Review of a minibinder against a Zymobacter transcription termination factor

Target sequence, possibly a single domain of the transcription termination factor: MKIKMMLGSIVLATTSLMTISAQAAVATTPEQAVQGYFSTLERGDENGFFELMKMPEAMNKLPAQQQTEAKHQVFAGMQGAVKQEGGLKSLEVSKAQAGQDSAHMIVHYKAVTNSGQTHEEDVPVVKVGTYWKVGQ

Starting binder, 91 residues: PSFFNPGEAFVLQLAKQLNPEQLRRVIKKLSDKLDDPKYPGAREVIQQLQEILEERGVAGKEEVIEEVSEESEDSDNIADVIVDVVPESSQ

Here is the predicted structure of the unmutated complex.
Amino acid sequence: MKIKMMLGSIVLATTSLMTISAQAAVATTPEQAVQGYFSTLERGDENGFFELMKMPEAMNKLPAQQQTEAKHQVFAGMQGAVKQEGGLKSLEVSKAQAGQDSAHMIVHYKAVTNSGQTHEEDVPVVKVGTYWKVGQ
Amino acid sequence: PSFFNPGEAFVLQLAKQLNPEQLRRVIKKLSDKLDDPKYPGAREVIQQLQEILEERGVAGKEEVIEEVSEESEDSDNIADVIVDVVPESSQ
């Protein structure tokens, strides 16, 4: 007796289009903070980029308009640096390693750009509340 | 340049708003902190600020840059913020 399965059934990928917190990038792991840092640059999510970064506290001393302009220029410059190399081809993010204490960790990444250049760095990440941010 | 030093990028963006006299004051203040363990990146920042001065063709004279920007009601505030950002951006 032969059982023949005709499976033309498409998995219904109603992976919901609910854009839950699509505007706010958050990281619950140190590795996610580093990954999100690059993905927000690539997709042009300025607000998400700075949510994944521990802002220098001293910036709070500037008027809000100056803070906003500085963020805009920093984001544009970093996007431009990646675009100058053709964008990211690949990104590898290693498992976080302990830093100074349990709230500070080091994440190694390796990025290859479409120009063929390789960027490897150890990135400090810090726990702020329940989230992880790039910085100290 | 590193893809991963946004604090340094903030320093450099703010520094572009300063005239040469203000830049020299920031450089002097950071130079006074070269032995301070809270400022391990001060030497590198000083070098970058000096490069900005050289790009503007300033030969160390007290000449005023024509480009005046009214970004702040107190331009010393920007200079102080730059000095304070440096220790947060190091490492």

The binder's N-terminal loop lay against target Y37, F38, Y109, H119 and V123. Its helix 1 crossed a largely nonpolar surface around target M55, M59 and V74, and its helix 5 ran beside target P56 to L62. All structures and outcomes here were computed, not measured. Each variant made substitutions in the running best, initially the starting binder.

Variant 1. L14I changed a helix 1 leucine that rested on target L62. With L14I, the binder was predicted to grip the target far worse. The isoleucine only grazed L62, binder F10 lost target M53 and P56, and binder V81 lost target K61. Branching closer to the backbone may have altered how the helix sat.

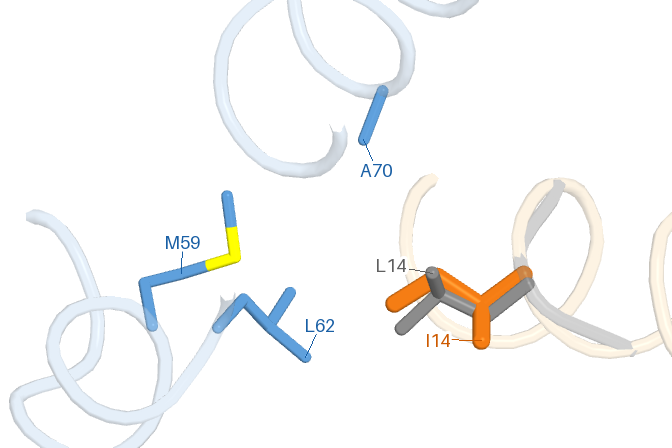
L14I near target M59, L62 and A70, with the old side chain gray, the new one orange and target residues blue. Dashes in these pictures mark polar contacts in a single prediction; only those that persist from model to model count as bonds in the text.

Variant 2. F10K+L14D put charges in helix 1, where F10 had nestled among target F50, M55, M59 and V74, and L14 had met target L62. Predicted binding after the pair was greatly reduced. No reliable bound arrangement emerged. Burying charges on a nonpolar surface was probably costly, though the two effects could not be separated.

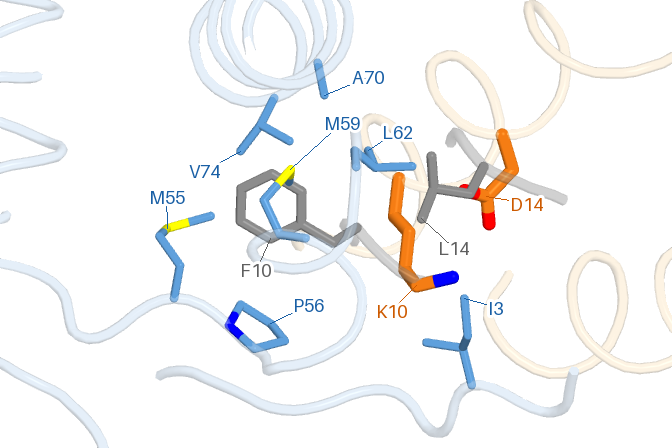
F10K+L14D with target M55, M59, L62 and V74.

Variant 3. F4E replaced a loop phenylalanine that touched target V34, Y37, F38, Y109, V123 and V134. Computed affinity after F4E was reduced. The glutamate gave up that pocket and hydrogen-bonded to target H119, close to the like charge of target E121. Binder S2 also lost its bond to E121. Lost burial and repulsion likely outweighed the new bond.

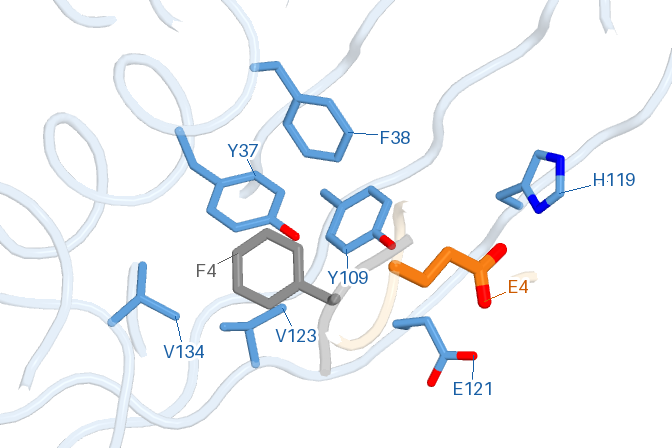
F4E among target Y37, F38, Y109, H119 and E121.

Variant 4. F3L shrank a loop residue that contacted target F38, A81, V82, T113 and H119. It amounted to a neutral substitution for predicted binding and was not kept. Leucine retained A81, H119 and a backbone hydrogen bond to target Y37, suggesting that the full ring was dispensable in this arrangement.

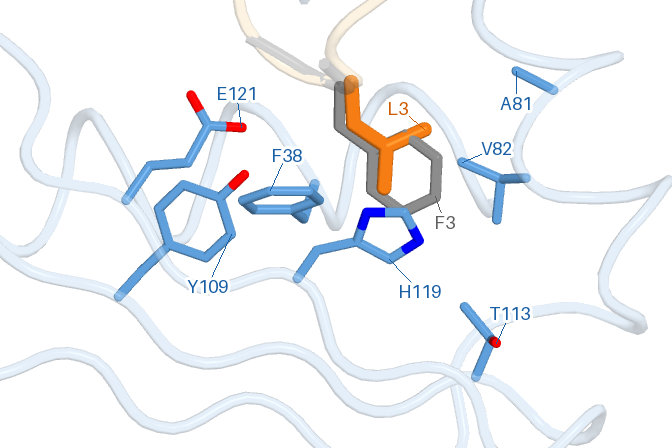
F3L beside target F38, A81, V82 and H119.

Variant 5. F10N put a small amide in place of the helix 1 ring lying against target F50, M55, M59 and V74. With F10N applied, binding was expected to be sharply reduced. The binder could not be placed with confidence. Asparagine was probably too short and polar to fill that hydrophobic hollow.

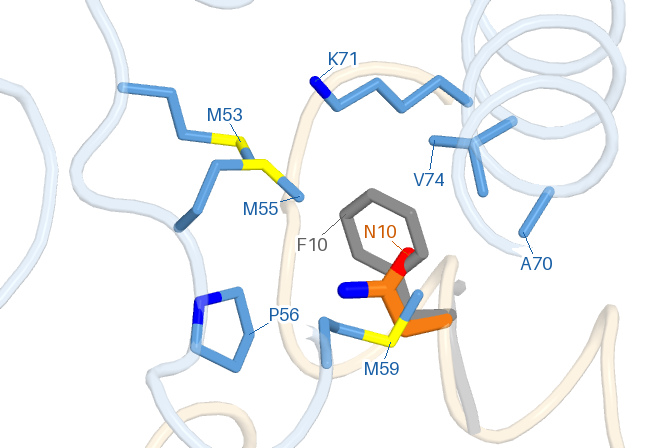
F10N laid onto the earlier design's pose, near target M55, M59 and V74.

Variant 6. F10H+E71D changed the same ring, along with a helix 4 glutamate that had no consistent target contact. With both, the modelled binder gripped far worse. Its position on the target was uncertain. Histidine seemed the likelier cause, being aromatic but smaller and more polar than phenylalanine, although neither substitution was tested alone.

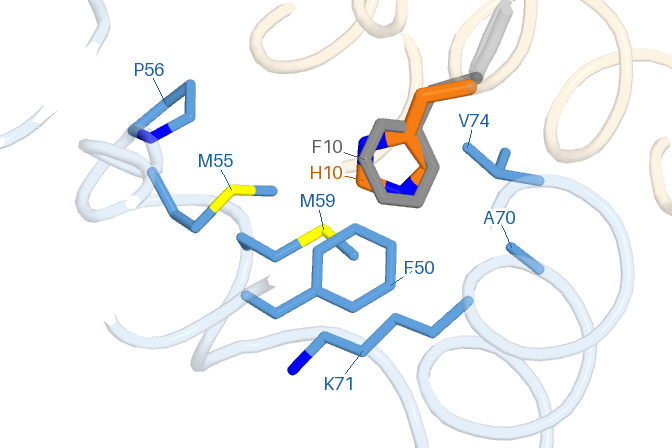
F10H with target F50, M55, M59 and V74.

Variant 7. N77Q+V85I enlarged two helix 5 residues: N77 had hydrogen-bonded to the backbone of target K61, and V85 had touched target P56 and M59. Predicted binding after the pair improved, and this became the running best. Glutamine kept the bond and also reached target L62, while isoleucine kept valine's partners. Binder F3 lost target A81. The extra carbon in each side chain may have tightened the fit, but the credit belonged to the pair.

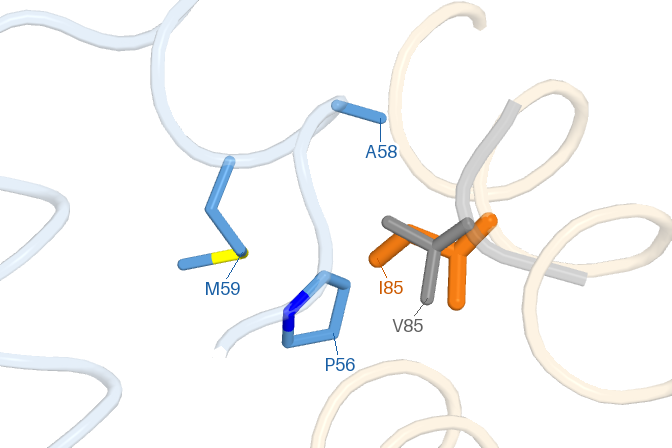
V85I against target P56, A58 and M59.

Variant 8. F3V+E88N altered the loop ring touching target F38, V82 and H119, and a helix 5 glutamate that hydrogen-bonded to the backbone of target E57 and A58. Computed affinity afterwards was reduced. Valine kept only H119, and asparagine turned to target Q136. Either thinner loop packing or the lost glutamate bonds could have explained the decline.

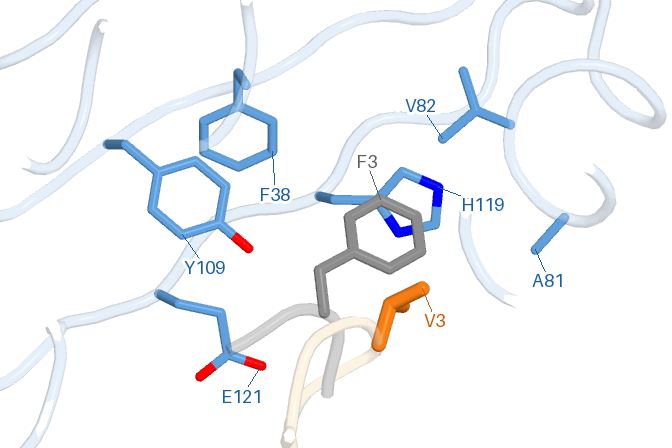
F3V near target F38, V82 and H119.

Variant 9. E88I+Q91G removed that glutamate from beside target P56, E57 and A58, along with a terminal glutamine that brushed target Q136. The pair was a downgrade to predicted binding. Isoleucine touched only P56, and glycine made no lasting contact. A carboxylate suits the exposed backbone amides at the start of a helix, as at target E57 and A58, so losing that cap was a plausible cause, though not an isolated one.

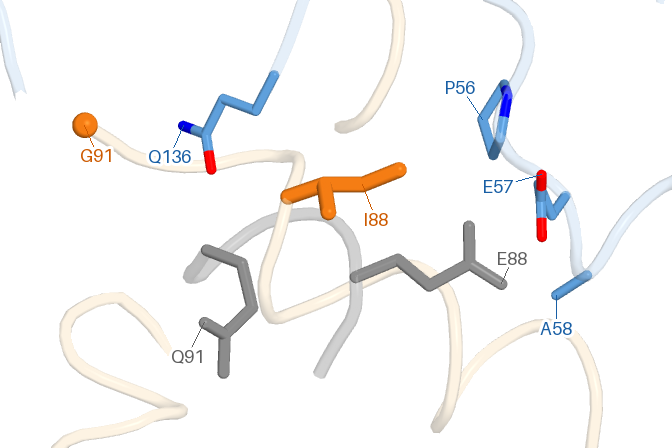
E88I+Q91G with target P56, E57, A58 and Q136.

Variant 10. S89N changed a helix 5 serine with no regular partner on the target. With S89N applied, binding was expected to be maintained, and the running best stood. Asparagine gained a backbone hydrogen bond to target Q136, perhaps worth little at a chain end where water could compete.

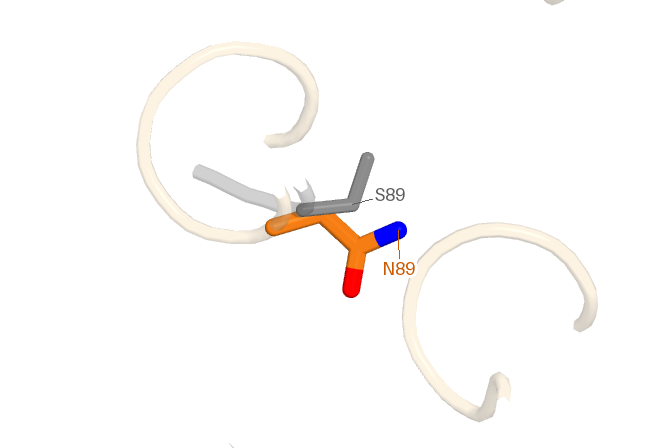
S89N, with no target residue near enough to draw.

Variant 11. F10Q+D84E replaced the helix 1 ring in the hollow around target F50, M55 and M59, and lengthened the helix 5 aspartate salt-bridged to target K61. With these, the binder was predicted to grip far worse. Glutamate preserved the bridge and added target A58, but glutamine reached only target M55 and V74. The underfilled hollow was the likelier cause, in keeping with F10N.

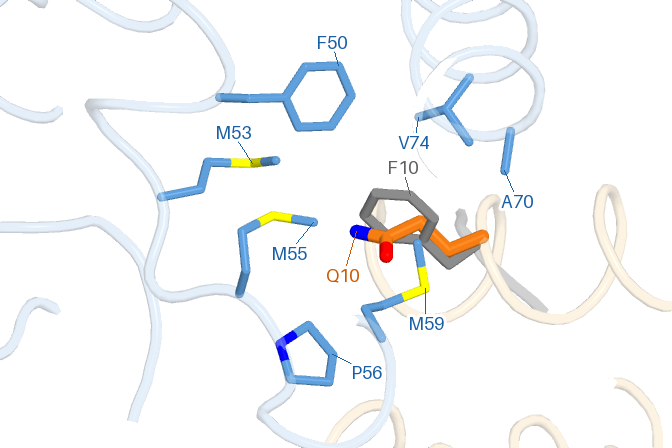
F10Q among target F50, M55, M59 and V74.

Variant 12. F10R put a long, charged side chain where phenylalanine had met target F50, M55, M59 and V74. Modelled binding after F10R fell steeply. There was no dependable complex from which to read contacts. Bulk alone apparently did not suffice, probably because arginine's charge is costly to remove from water.

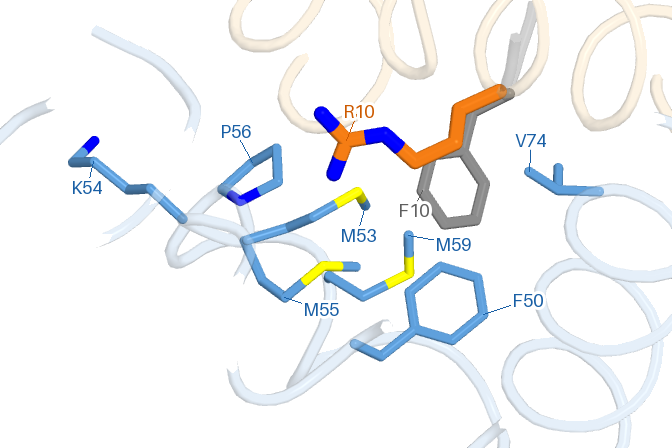
F10R beside target F50, M53, M55 and M59.

Variant 13. F3M+E88A changed the loop ring on target F38, V82 and H119, and the glutamate bonded to target E57 and A58. Predicted affinity after the pair dropped. Methionine kept V82 and H119 but lost F38 and the backbone bond to target Y37, while alanine merely skimmed target Q136. This fitted a role for the glutamate cap, though the loop change may also have contributed.

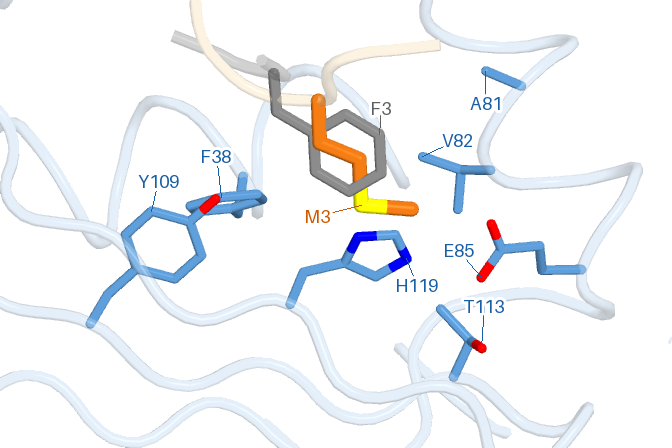
F3M near target F38, V82 and H119.

Variant 14. F4W+L14I enlarged the loop ring in the pocket of target Y37, Y109 and V123, and altered the leucine on target L62. The combination was a downgrade to computed binding. Tryptophan lost target V34 and F38 while gaining E121, P124 and G135. Isoleucine touched target L62 and A70, but binder Q77 lost its hold on target K61 and L62. Since L14I had already been harmful alone, tryptophan's own effect remained unclear.

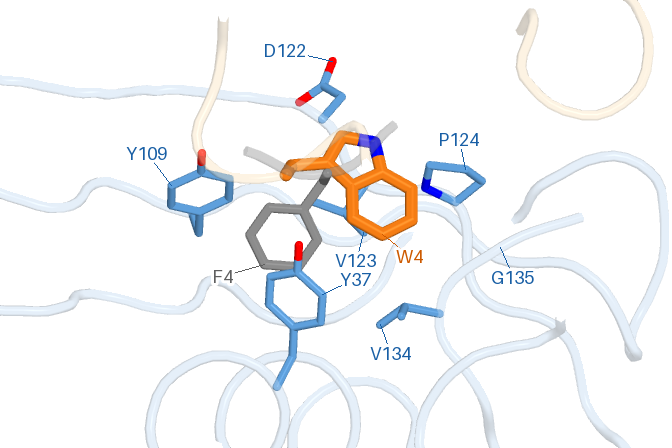
F4W among target Y37, Y109, V123, P124 and V134.

Variant 15. Q13A+D32G trimmed a helix 1 glutamine lying on target Q73 and V74, and a helix 2 aspartate without a stable target contact. With both applied, predicted binding was maintained, and neither was carried forward. Alanine met target A70, binder L14 gained target M59, and binder F10 lost target M53. These small shifts may have cancelled out.

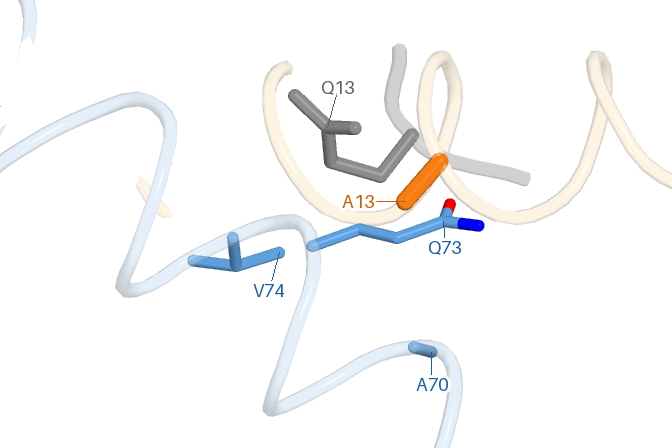
Q13A beside target A70, Q73 and V74.

Variant 16. S2I replaced a loop serine that hydrogen-bonded to target E121. With S2I, the modelled binder gripped better and became the running best. Isoleucine took over target F38, V82 and H119, previously partners of binder F3. That ring moved onto target Y37, Y109 and V123, and binder F4 stopped packing against Y37. The loop seemed to have shifted by one residue, probably burying more nonpolar surface.

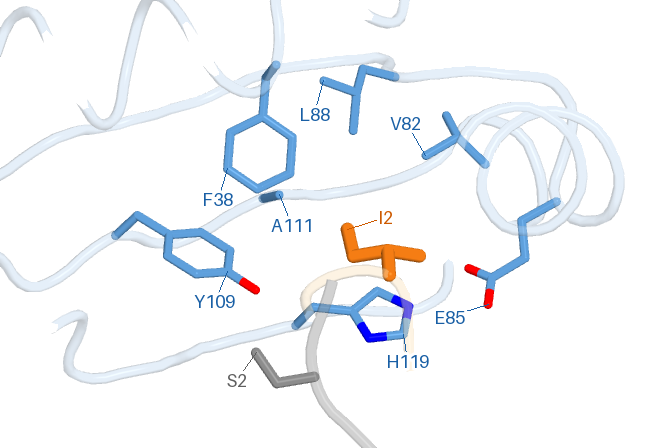
S2I, with the old binder laid onto the new pose, near target F38, V82 and H119.

Variant 17. P6F+Q13A changed two helix 1 residues: the proline touching target M53, K54, V134 and G135, and the glutamine on target Q73 and V74. Predicted binding after the pair was reduced. Phenylalanine reached target Y37, F49 and M78, and alanine touched target A70 and Q73. However, binder F3 lost target V123 and V134, and binder F4 lost its backbone bond to Y37. As Q13A had been tolerated in another pairing, the new ring crowding the loop was the likelier explanation.

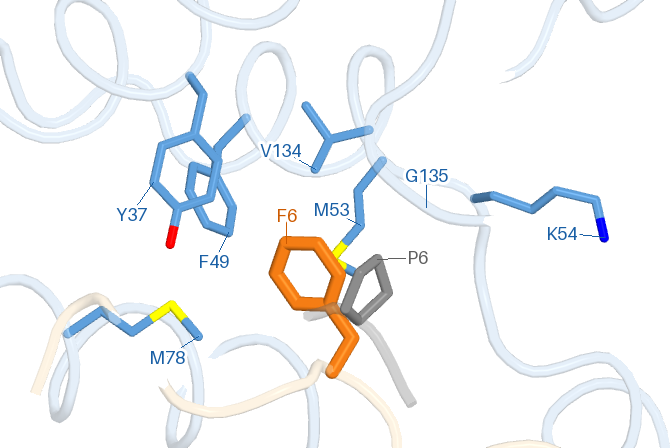
P6F among target Y37, F49, M53, M78 and V134.

The best design was variant 16, carrying S2I+N77Q+V85I. It was predicted to bind far better than the starting binder, with a confidently modelled interface.

Final sequence: PIFFNPGEAFVLQLAKQLNPEQLRRVIKKLSDKLDDPKYPGAREVIQQLQEILEERGVAGKEEVIEEVSEESEDSDQIADVIVDIVPESSQ

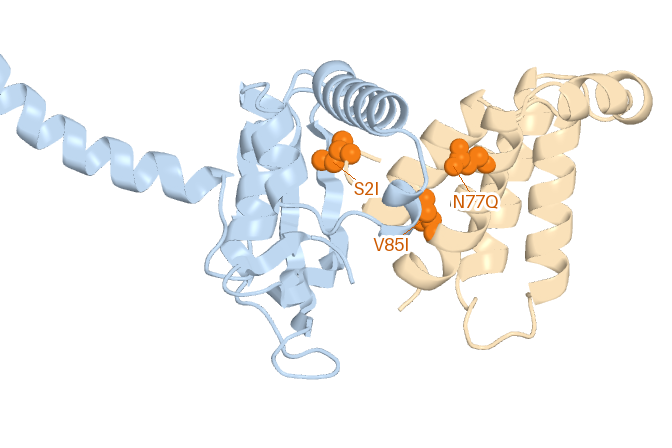
The final complex, with the target pale blue, the binder pale orange and side chains differing from the start as orange spheres.

The predictions favored a hydrophobic anchor on binder helix 1: phenylalanine at position 10, among target F50, M55, M59 and V74, supported by leucine at 14 on target L62. Every variant with a polar or charged residue at 10 fared far worse, and even isoleucine at 14 was costly. In the binder's loop, they favored sizeable nonpolar side chains, with I2 on target F38, V82 and H119, F3 in the pocket of target Y37, Y109 and V123, and F4 on target M78. Glutamate at binder position 4 was disfavored, as, less certainly, was a bulky ring in place of P6.

On binder helix 5, the predictions favored Q77 and I85 together, reaching target L62, P56 and M59, alongside nonpolar V81 and the D84 salt bridge to target K61. Binder E88 looked worth keeping for its bonds to the target backbone, although it was only ever replaced in combination. Added contacts alone did not reliably raise predicted affinity, especially when they came at the expense of these positions.